User: The target is a bacterial carbonic anhydrase.

Target sequence: MANGQHPFAIILGCSDSRVPPEVVFDQGLGDLFVVRVAGNIAEPATLASIEYAAEHIGVGLVVVLGHSRCGAVDAALKGGDAPGHIAALVTAIAPAVEQTRDQPGDRLDNAVKANAELVAEQLRTSDPLLSHLVQDGKLRIVAARYDLDSGKVDVLPSRSN

Starting minibinder: RSRWERLAERAKGANENTAVLIAIALEAIGDDDEDEIIDLLRRAGASDETLERVRRDLRAFRR

Folding the sequences together gives this model.
């Protein structure tokens, strides 16, 4: 631990203060490589952090962890003009909102799940580093959803086959 | 096997979310099937309820 980190999983999670990955998964110092951004989106700095962990540290698992009632997803769902740089989060999440526009049920939760799944797919197809690690069987990427009420994480299936 | 053993050790006394994460990590590493992963988690003390969750999530992960 003190002579270098050896996490067994990379977590791309939301910055929401209710969803700290170490608490959610009951892990200690050095167990997880954690990347957090509002809406658990893929962006250049996020991609670079994940690439560093997968390539240089050798971590073979990424979990994209969305969560119920995500404020960033809700903002994208409501639409309209977002102030300042918040617009970048809304733009990144818009495809998930669009993809689930006509799904019945809980609109926010549908978009939450779709966003995590789309981000996982963005990571799997990210050239040149992550896509090759996935292709070579050295990296697996999965989407998951944390429920704020029950405290449970559910794995989301990759694209339906 | 030593990565397997280290992950199995992390599962001892673990909550349900930890068990799911460890199961996915084990599936991602190697050739172990669902039953082997479940047996490992059972030996580490996972409840039947936790094991049912793990089976469900492993099947979602494999898709």
């Amino acid at each position: 631990m003190a002579n270098g980190q050896h996490p067994f999983a990379i977590i791309l999670g939301c910055s929401d203060s209710r969803v700290p990955p170490e608490v959610v998964f009951d892990q200690g110092l050095g167990d997880l490589f954690v990347v957090r951004v509002a809406g658990n989106i893929a962006e250049p700095a996020t991609l670079a952090s994940i690439e560093y962990a997968a390539e240089h540290i050798g971590v073979g698992l990424v979990v994209v962890l969305g969560h119920s009632r995500c404020g960033a997803v809700d903002a994208a769902l409501k639409g309209g003009d977002a102030p300042g740089h918040i617009a970048a989060l809304v733009t990144a999440i818009a495809p998930a909102v669009e993809q689930t526009r006509d799904q019945p049920g809980d609109r926010l939760d549908n978009a939450v799940k779709a966003n995590a799944e789309l981000v996982a797919e963005q990571l799997r197809t990210s050239d040149p580093l992550l896509s090759h690690l996935v292709q070579d069987g050295k990296l697996r990427i999965v989407a998951a959803r944390y429920d704020l009420d029950s405290g449970k994480v559910d794995v989301l299936p990759s694209r339906s086959n | 096997r030593s990565r397997w053993e280290r992950l199995a050790e992390r599962a001892k006394g673990a909550n349900e979310n930890t068990a799911v994460l460890i199961a996915i990590a084990l599936e991602a590493i190697g050739d172990d099937d669902e039953d082997e992963i479940i047996d490992l988690l059972r030996r580490a003390g996972a409840s039947d309820e936790t094991l049912e969750r793990v089976r469900r999530d492993l099947r979602a992960f494999r898709r």

Advisor: All structures and binding effects here are predicted by a model, not measured in experiments.

User: What does the first swap, I29Y, do?

Advisor: Computed binding goes up, and this becomes the working design. Ile29, in the binder's second helix, has no lasting contact with the target. Tyrosine lies against the target's Gly60 and hydrogen bonds to the backbone of Phe8, Gly60 and Leu61. Its length and hydroxyl probably let it reach groups that isoleucine cannot use.

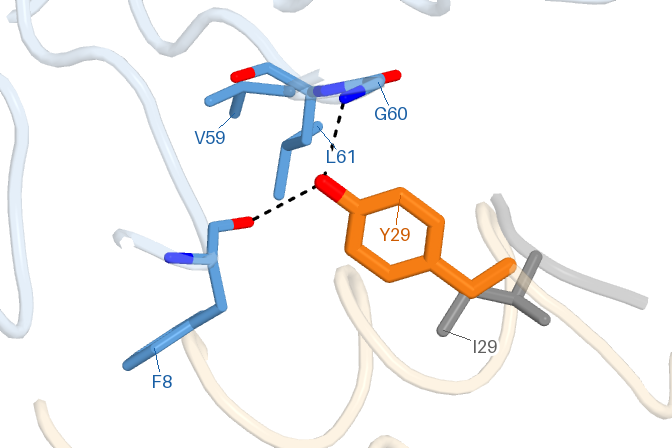
I29Y near the target's Phe8, Gly60 and Leu61, with the old side chain gray, the new one orange and target residues blue. Throughout, dashed lines are the polar contacts of just the one model drawn; the discussion ignores those that don't recur across predictions.

User: And L7M, in the first helix?

Advisor: Predicted binding is about the same, so Leu7 stays. Both side chains rest against the target's Phe8, which seems to accept either greasy partner.

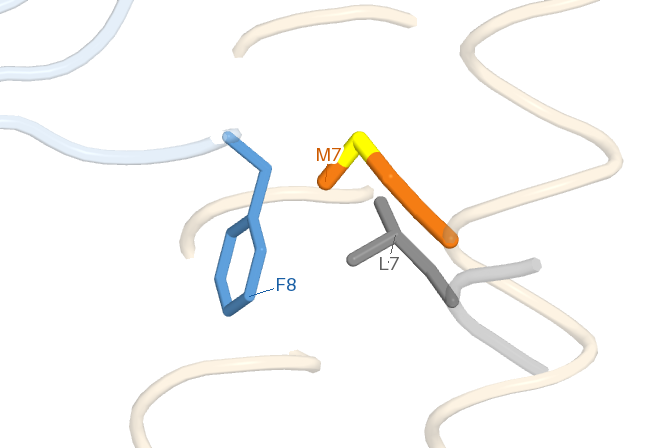
L7M beside the target's Phe8.

User: What about Y29I+F61D?

Advisor: The pair underperforms in silico and is dropped. Restoring Ile29 removes the hydrogen bonds gained in the first step. In the binder's fourth helix, Phe61 contacts the target's Leu61, Arg140 and Val142; aspartate forms a salt bridge with Arg140 but loses Leu61. Giving up the tyrosine could explain the decline, so the aspartate's share is unclear.

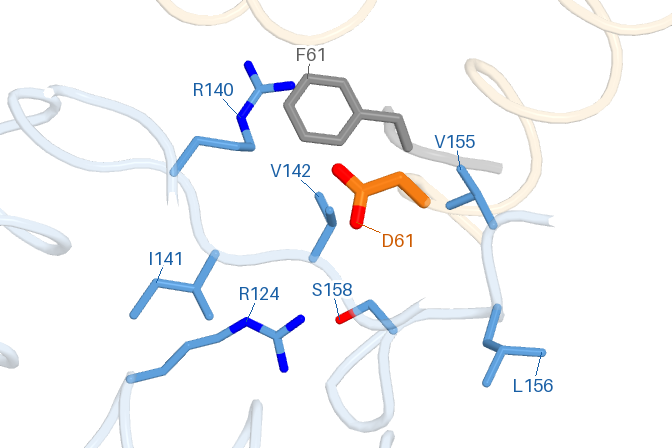
F61D near the target's Arg124, Arg140 and Val142.

User: How does L21Y fare?

Advisor: It is a far poorer predicted binder. Leu21, in the second helix, nestles against the target's Phe8 and Phe25. Tyrosine keeps Phe25 and reaches Ala9, Gln27 and Leu32, but leaves Phe8, as do the binder's Ile22 and Ala25. The ring may be too bulky to let the helix settle there.

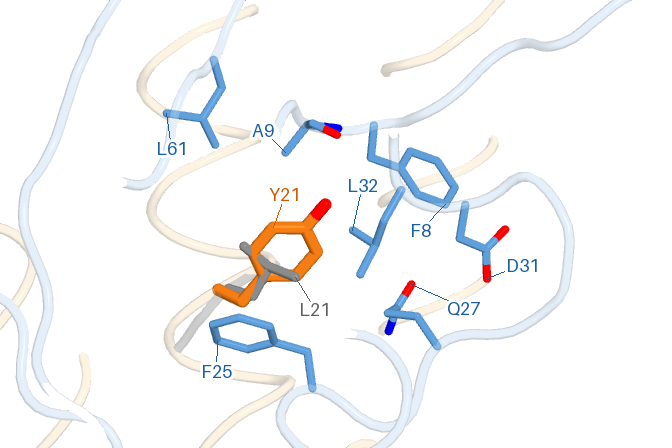
L21Y among the target's Phe8, Phe25, Gln27 and Leu32.

User: What happens with N15A, in a loop of the binder?

Advisor: Computed binding goes down. Asn15 only grazes the target's Val24 and Asp26, and alanine makes no stable contact. The binder's Arg10 also loses a hydrogen bond to the target's Gln27. These small changes explain little, though asparagine may help shape the loop.

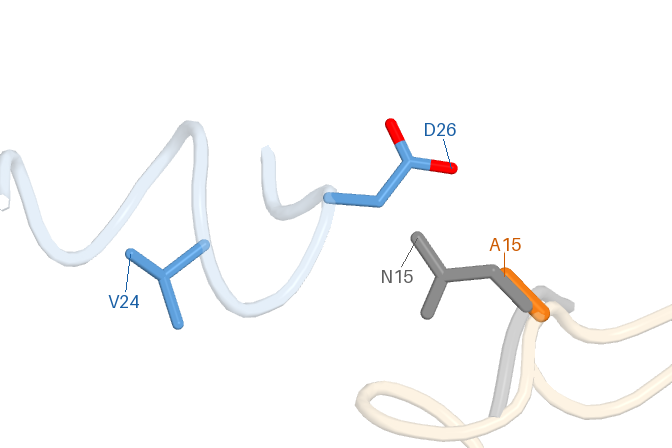
N15A near the target's Val24 and Asp26.

User: And A28G?

Advisor: It is computed to be strongly unfavorable. Ala28, in the second helix, sits against the target's Leu61 and Arg140, while glycine merely brushes Gly137 and Arg140. The binder's Ala25 and Tyr29 also lose contacts with the target's Phe8. Removing the methyl group probably leaves a gap and loosens the helix.

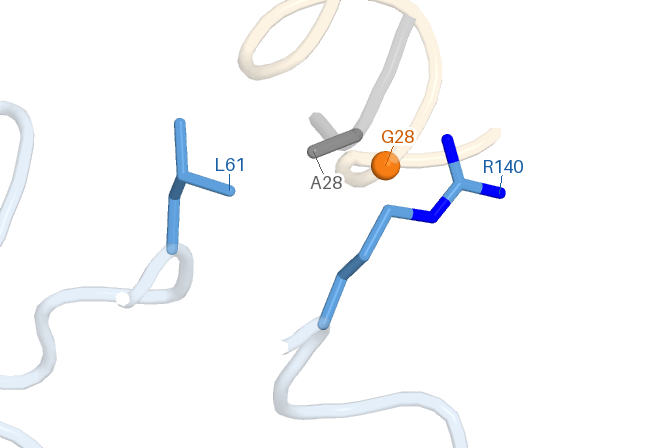
A28G beside the target's Leu61 and Arg140.

User: What about A28P+R62N?

Advisor: That design is much less likely to bind, by the model. Pro28 makes a backbone hydrogen bond to the target's Arg140, but alanine's snug contacts go, and the binder's Ala25 and Tyr29 again lose hold of Phe8. Neither residue at binder position 62 engages the target consistently. Proline distorting the helix is the likelier cause, though this step does not separate the swaps.

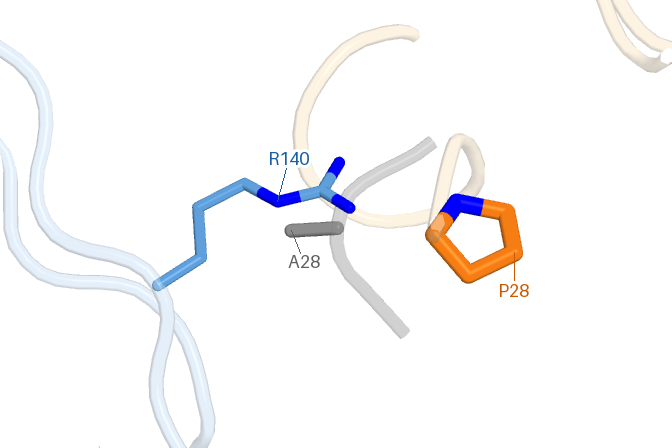
A28P near the target's Arg140, with the old binder laid onto the new pose.

User: What does R10V do?

Advisor: Computed binding is essentially unchanged, and the working design keeps Arg10. From the first helix, arginine lies against the target's Phe8, hydrogen bonds to Gln27 and forms a salt bridge with Asp31. Valine only skims Phe8 and Gln27, so those contacts seem dispensable, perhaps because water competes for the polar ones.

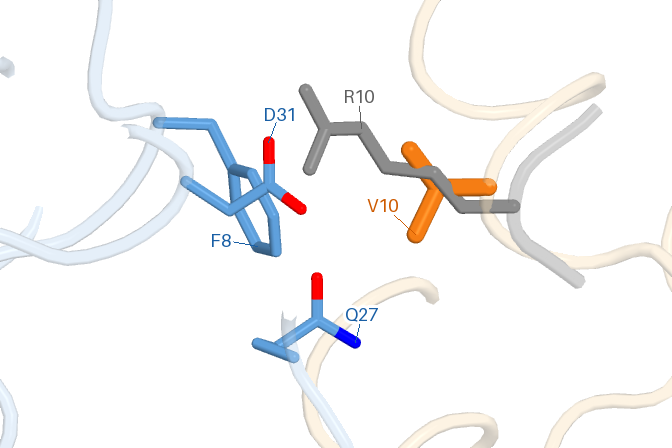
R10V near the target's Phe8, Gln27 and Asp31.

User: And T18S?

Advisor: It outperforms the working design in silico and replaces it. Serine, in the second helix, keeps threonine's hydrogen bond to the backbone of the target's Phe25 and adds one to Gln27, which the binder's Arg10 releases. Shedding a methyl group may give the hydroxyl more freedom to find partners.

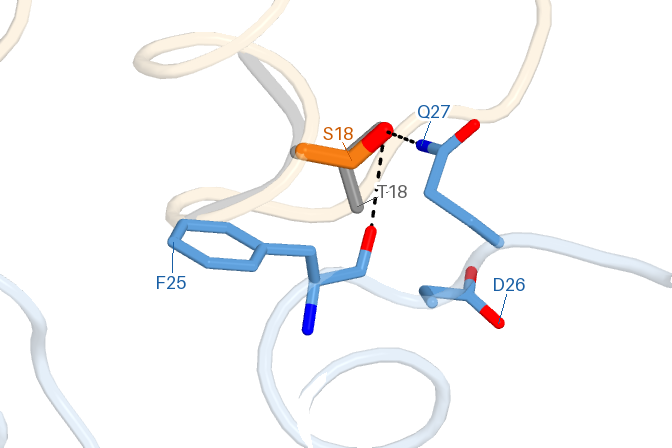
T18S beside the target's Phe25, Asp26 and Gln27.

User: How about N17I+Y29F?

Advisor: Computed binding falls sharply, and the binder shifts on the target. Asn17, in the second helix, hydrogen bonds to the backbone of the target's Val24, Gly151 and Val153; isoleucine keeps only nonpolar contact with Phe25 and Val153. The binder's Phe29 still touches the target's Gly60 but lacks tyrosine's hydrogen bonds. Both ends of the helix probably lose an anchor, and neither swap can be blamed alone.

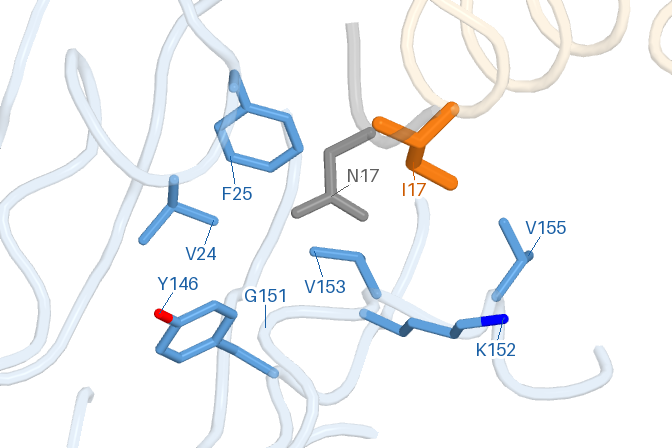
N17I among the target's Val24, Phe25, Gly151 and Val153.

User: What comes of A60P?

Advisor: It is a poorer predicted binder. Ala60, in the fourth helix, touches the target's Val155 and Pro157, and proline holds neither. The binder's Ile24 and Asp57 lose contacts with Val155 too, suggesting that proline, which cannot donate a backbone hydrogen bond, disturbs this helix.

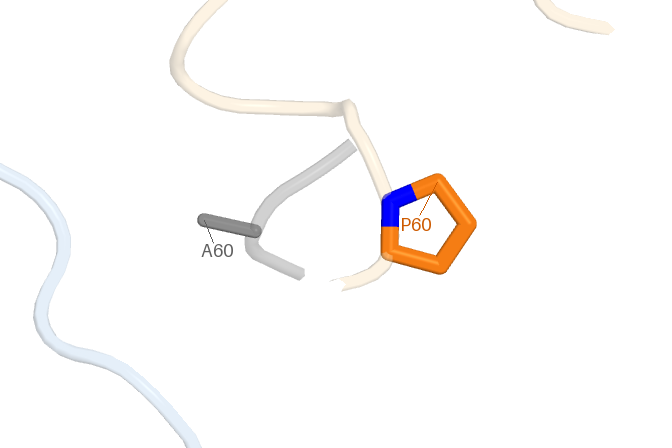
A60P, with the old binder laid onto the new pose and no target residue close enough to draw.

User: And I24Q+F61D?

Advisor: The combination is computed to be unfavorable. Gln24, in the binder's second helix, keeps isoleucine's contacts with the target's Leu61 and Val155 and adds a hydrogen bond to Arg140. The binder's Asp61 forms salt bridges with Arg124 and Arg140 but loses Leu61. The polar gains may not repay the loss of hydrophobic cover, though each swap's part is unknown.

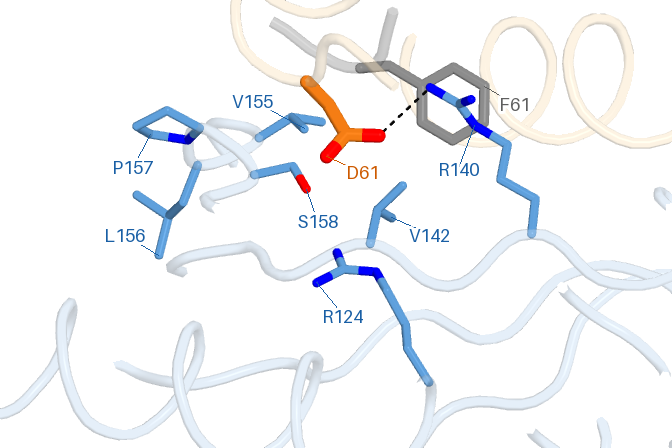
F61D near the target's Arg124, Arg140 and Val142.

User: What about D57N+R62A?

Advisor: This version is more likely to bind, by the model, and becomes the working design. Asp57, in the fourth helix, hydrogen bonds to the backbone of the target's Val155 but sits near the negative Asp154. Asparagine keeps the bond without the repulsion. At binder position 62, alanine gives up only a faint contact with the target's Arg140, also of like charge. Charge relief plausibly explains the gain, but either swap could contribute.

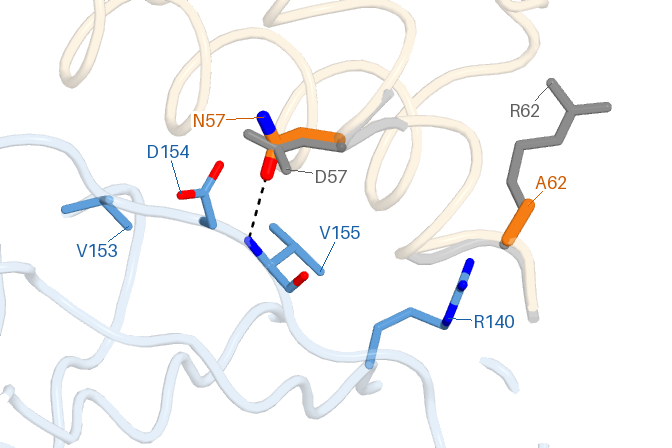
D57N and R62A with the target's Arg140, Asp154 and Val155.

User: How does R10K+A60V do?

Advisor: It is a better predicted binder, and both swaps carry forward. Lys10 keeps arginine's contact with the target's Phe8 and salt bridge to Asp31, and hydrogen bonds to Gln27 in place of the binder's Ser18. The binder's Val60 adds the target's Leu156 to alanine's contacts with Val155 and Pro157. Since position 10 tolerated valine earlier, fuller packing at 60 may matter more, but that is not isolated.

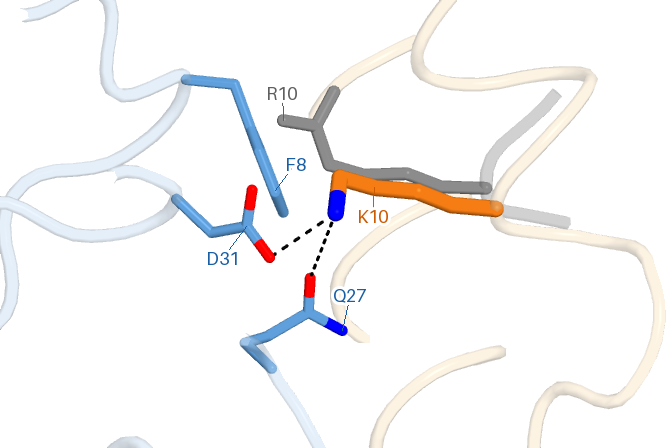
R10K near the target's Phe8, Gln27 and Asp31.

User: And K10R+L21Q?

Advisor: The pair underperforms badly in silico. Arg10 keeps the salt bridge to the target's Asp31 but loses Phe8 and Gln27. The binder's Gln21 still touches Phe8 and Phe25 and gains a hydrogen bond to Gln27. Arginine served in earlier working designs, so I suspect the cost of burying a polar amide between aromatic rings, although the swaps come together.

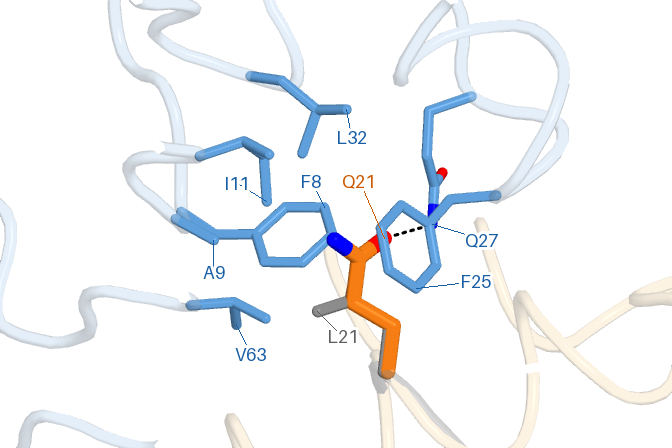
L21Q beside the target's Phe8, Phe25 and Gln27.

User: What does E16N do?

Advisor: It makes binding less likely, by the model. Glu16, early in the second helix, forms a salt bridge with the target's Lys152. Asparagine, shorter and neutral, finds no regular partner, which suggests that the charge pair is useful.

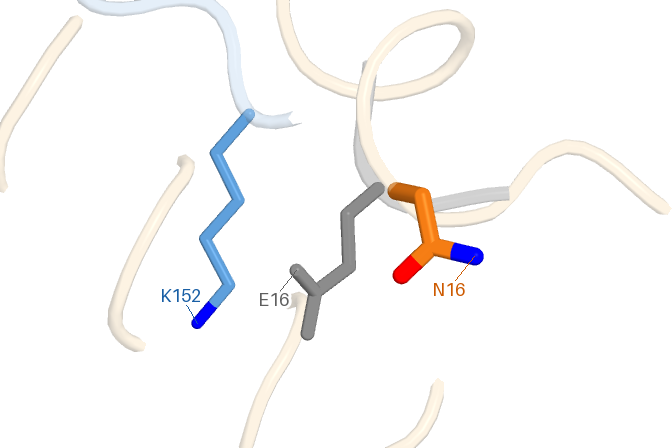
E16N near the target's Lys152.

User: What about E16Y+A25L?

Advisor: Computed binding drops. The binder's Tyr16 leans on the target's Lys152 without the salt bridge. Further along that helix, Leu25 keeps alanine's contact with the target's Phe8 and adds Leu61, but the binder's Leu21 loses Phe8 and Ala28 loses Leu61. The missing charge pair could account for the result, and crowding by leucine may add to it.

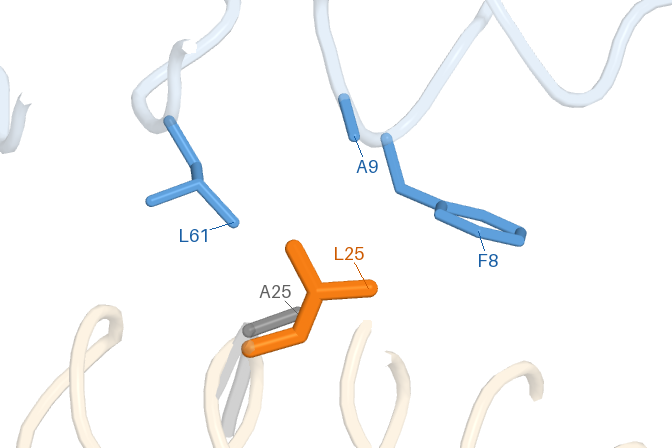
A25L near the target's Phe8, Ala9 and Leu61.

User: And I24R?

Advisor: It is a much poorer predicted binder. Ile24 covers the target's Leu61 and Val155, while arginine keeps only Val155. The binder's Ala28 loses the target's Arg140, and a new salt bridge there from Glu27 does not compensate. A long, charged side chain probably suits this hydrophobic patch poorly.

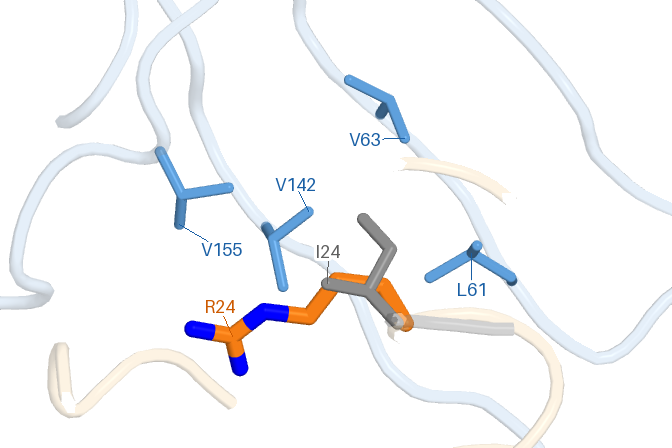
I24R among the target's Leu61, Val63, Val142 and Val155.

User: How does S18K fare?

Advisor: It is computed to be unfavorable. In the current working design, Ser18 only lightly meets the target's Phe25, Asp26 and Gln27. Lysine gains a salt bridge with Asp26, so the contacts do not explain the decline, though the site may simply prefer a small residue.

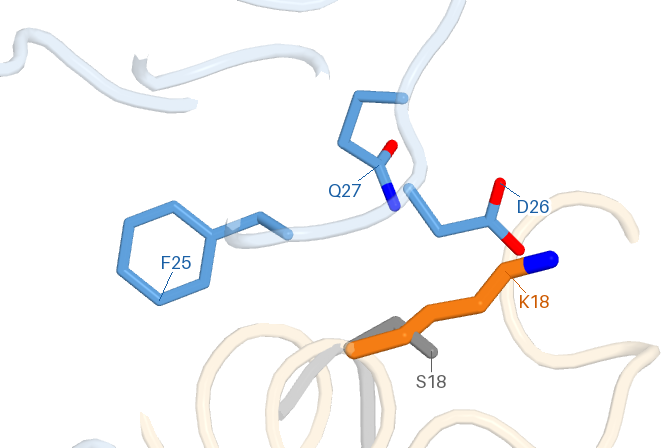
S18K near the target's Phe25, Asp26 and Gln27.

User: Which design is best overall?

Advisor: The one carrying R10K+T18S+I29Y+D57N+A60V+R62A. It is a far better predicted binder than the start, and its interface is modelled with confidence.

Final sequence: RSRWERLAEKAKGANENSAVLIAIALEAYGDDDEDEIIDLLRRAGASDETLERVRRNLRVFAR

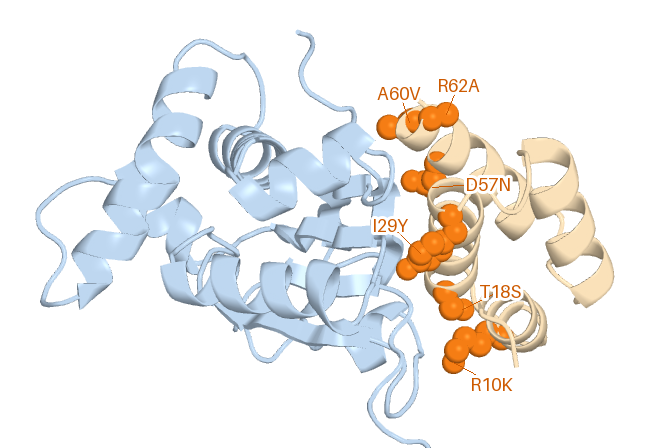
The whole final complex, with the target pale blue, the binder pale orange and side chains that differ from the start as orange spheres.

User: What does this target want from a binder?

Advisor: The predictions favor a hydrophobic center of closely matched size on the binder's second helix: Leu21 against the target's Phe8 and Phe25, Ile24 against Leu61 and Val155, and small alanines at 25 and 28. Around it they favor side chains that hydrogen bond to the target's backbone, namely the binder's Tyr29, Asn17 and a neutral Asn57. The binder's Glu16 pairs with the target's Lys152, and serine is preferred at 18. On the fourth helix, Val60 and Phe61 extend the nonpolar cover toward the target's Pro157 and Val142. Support for positions 17, 25, 57 and 61, and for valine at 60, comes from combined swaps and is less certain. Binder positions 7 and 10 appear more tolerant.

The predictions disfavor bulky or polar residues at binder position 21, arginine at 24, glycine at 28, proline in the contacting helices and loss of the loop's Asn15. A new salt bridge is no guarantee of better predicted binding, especially when hydrophobic contact is given up for it.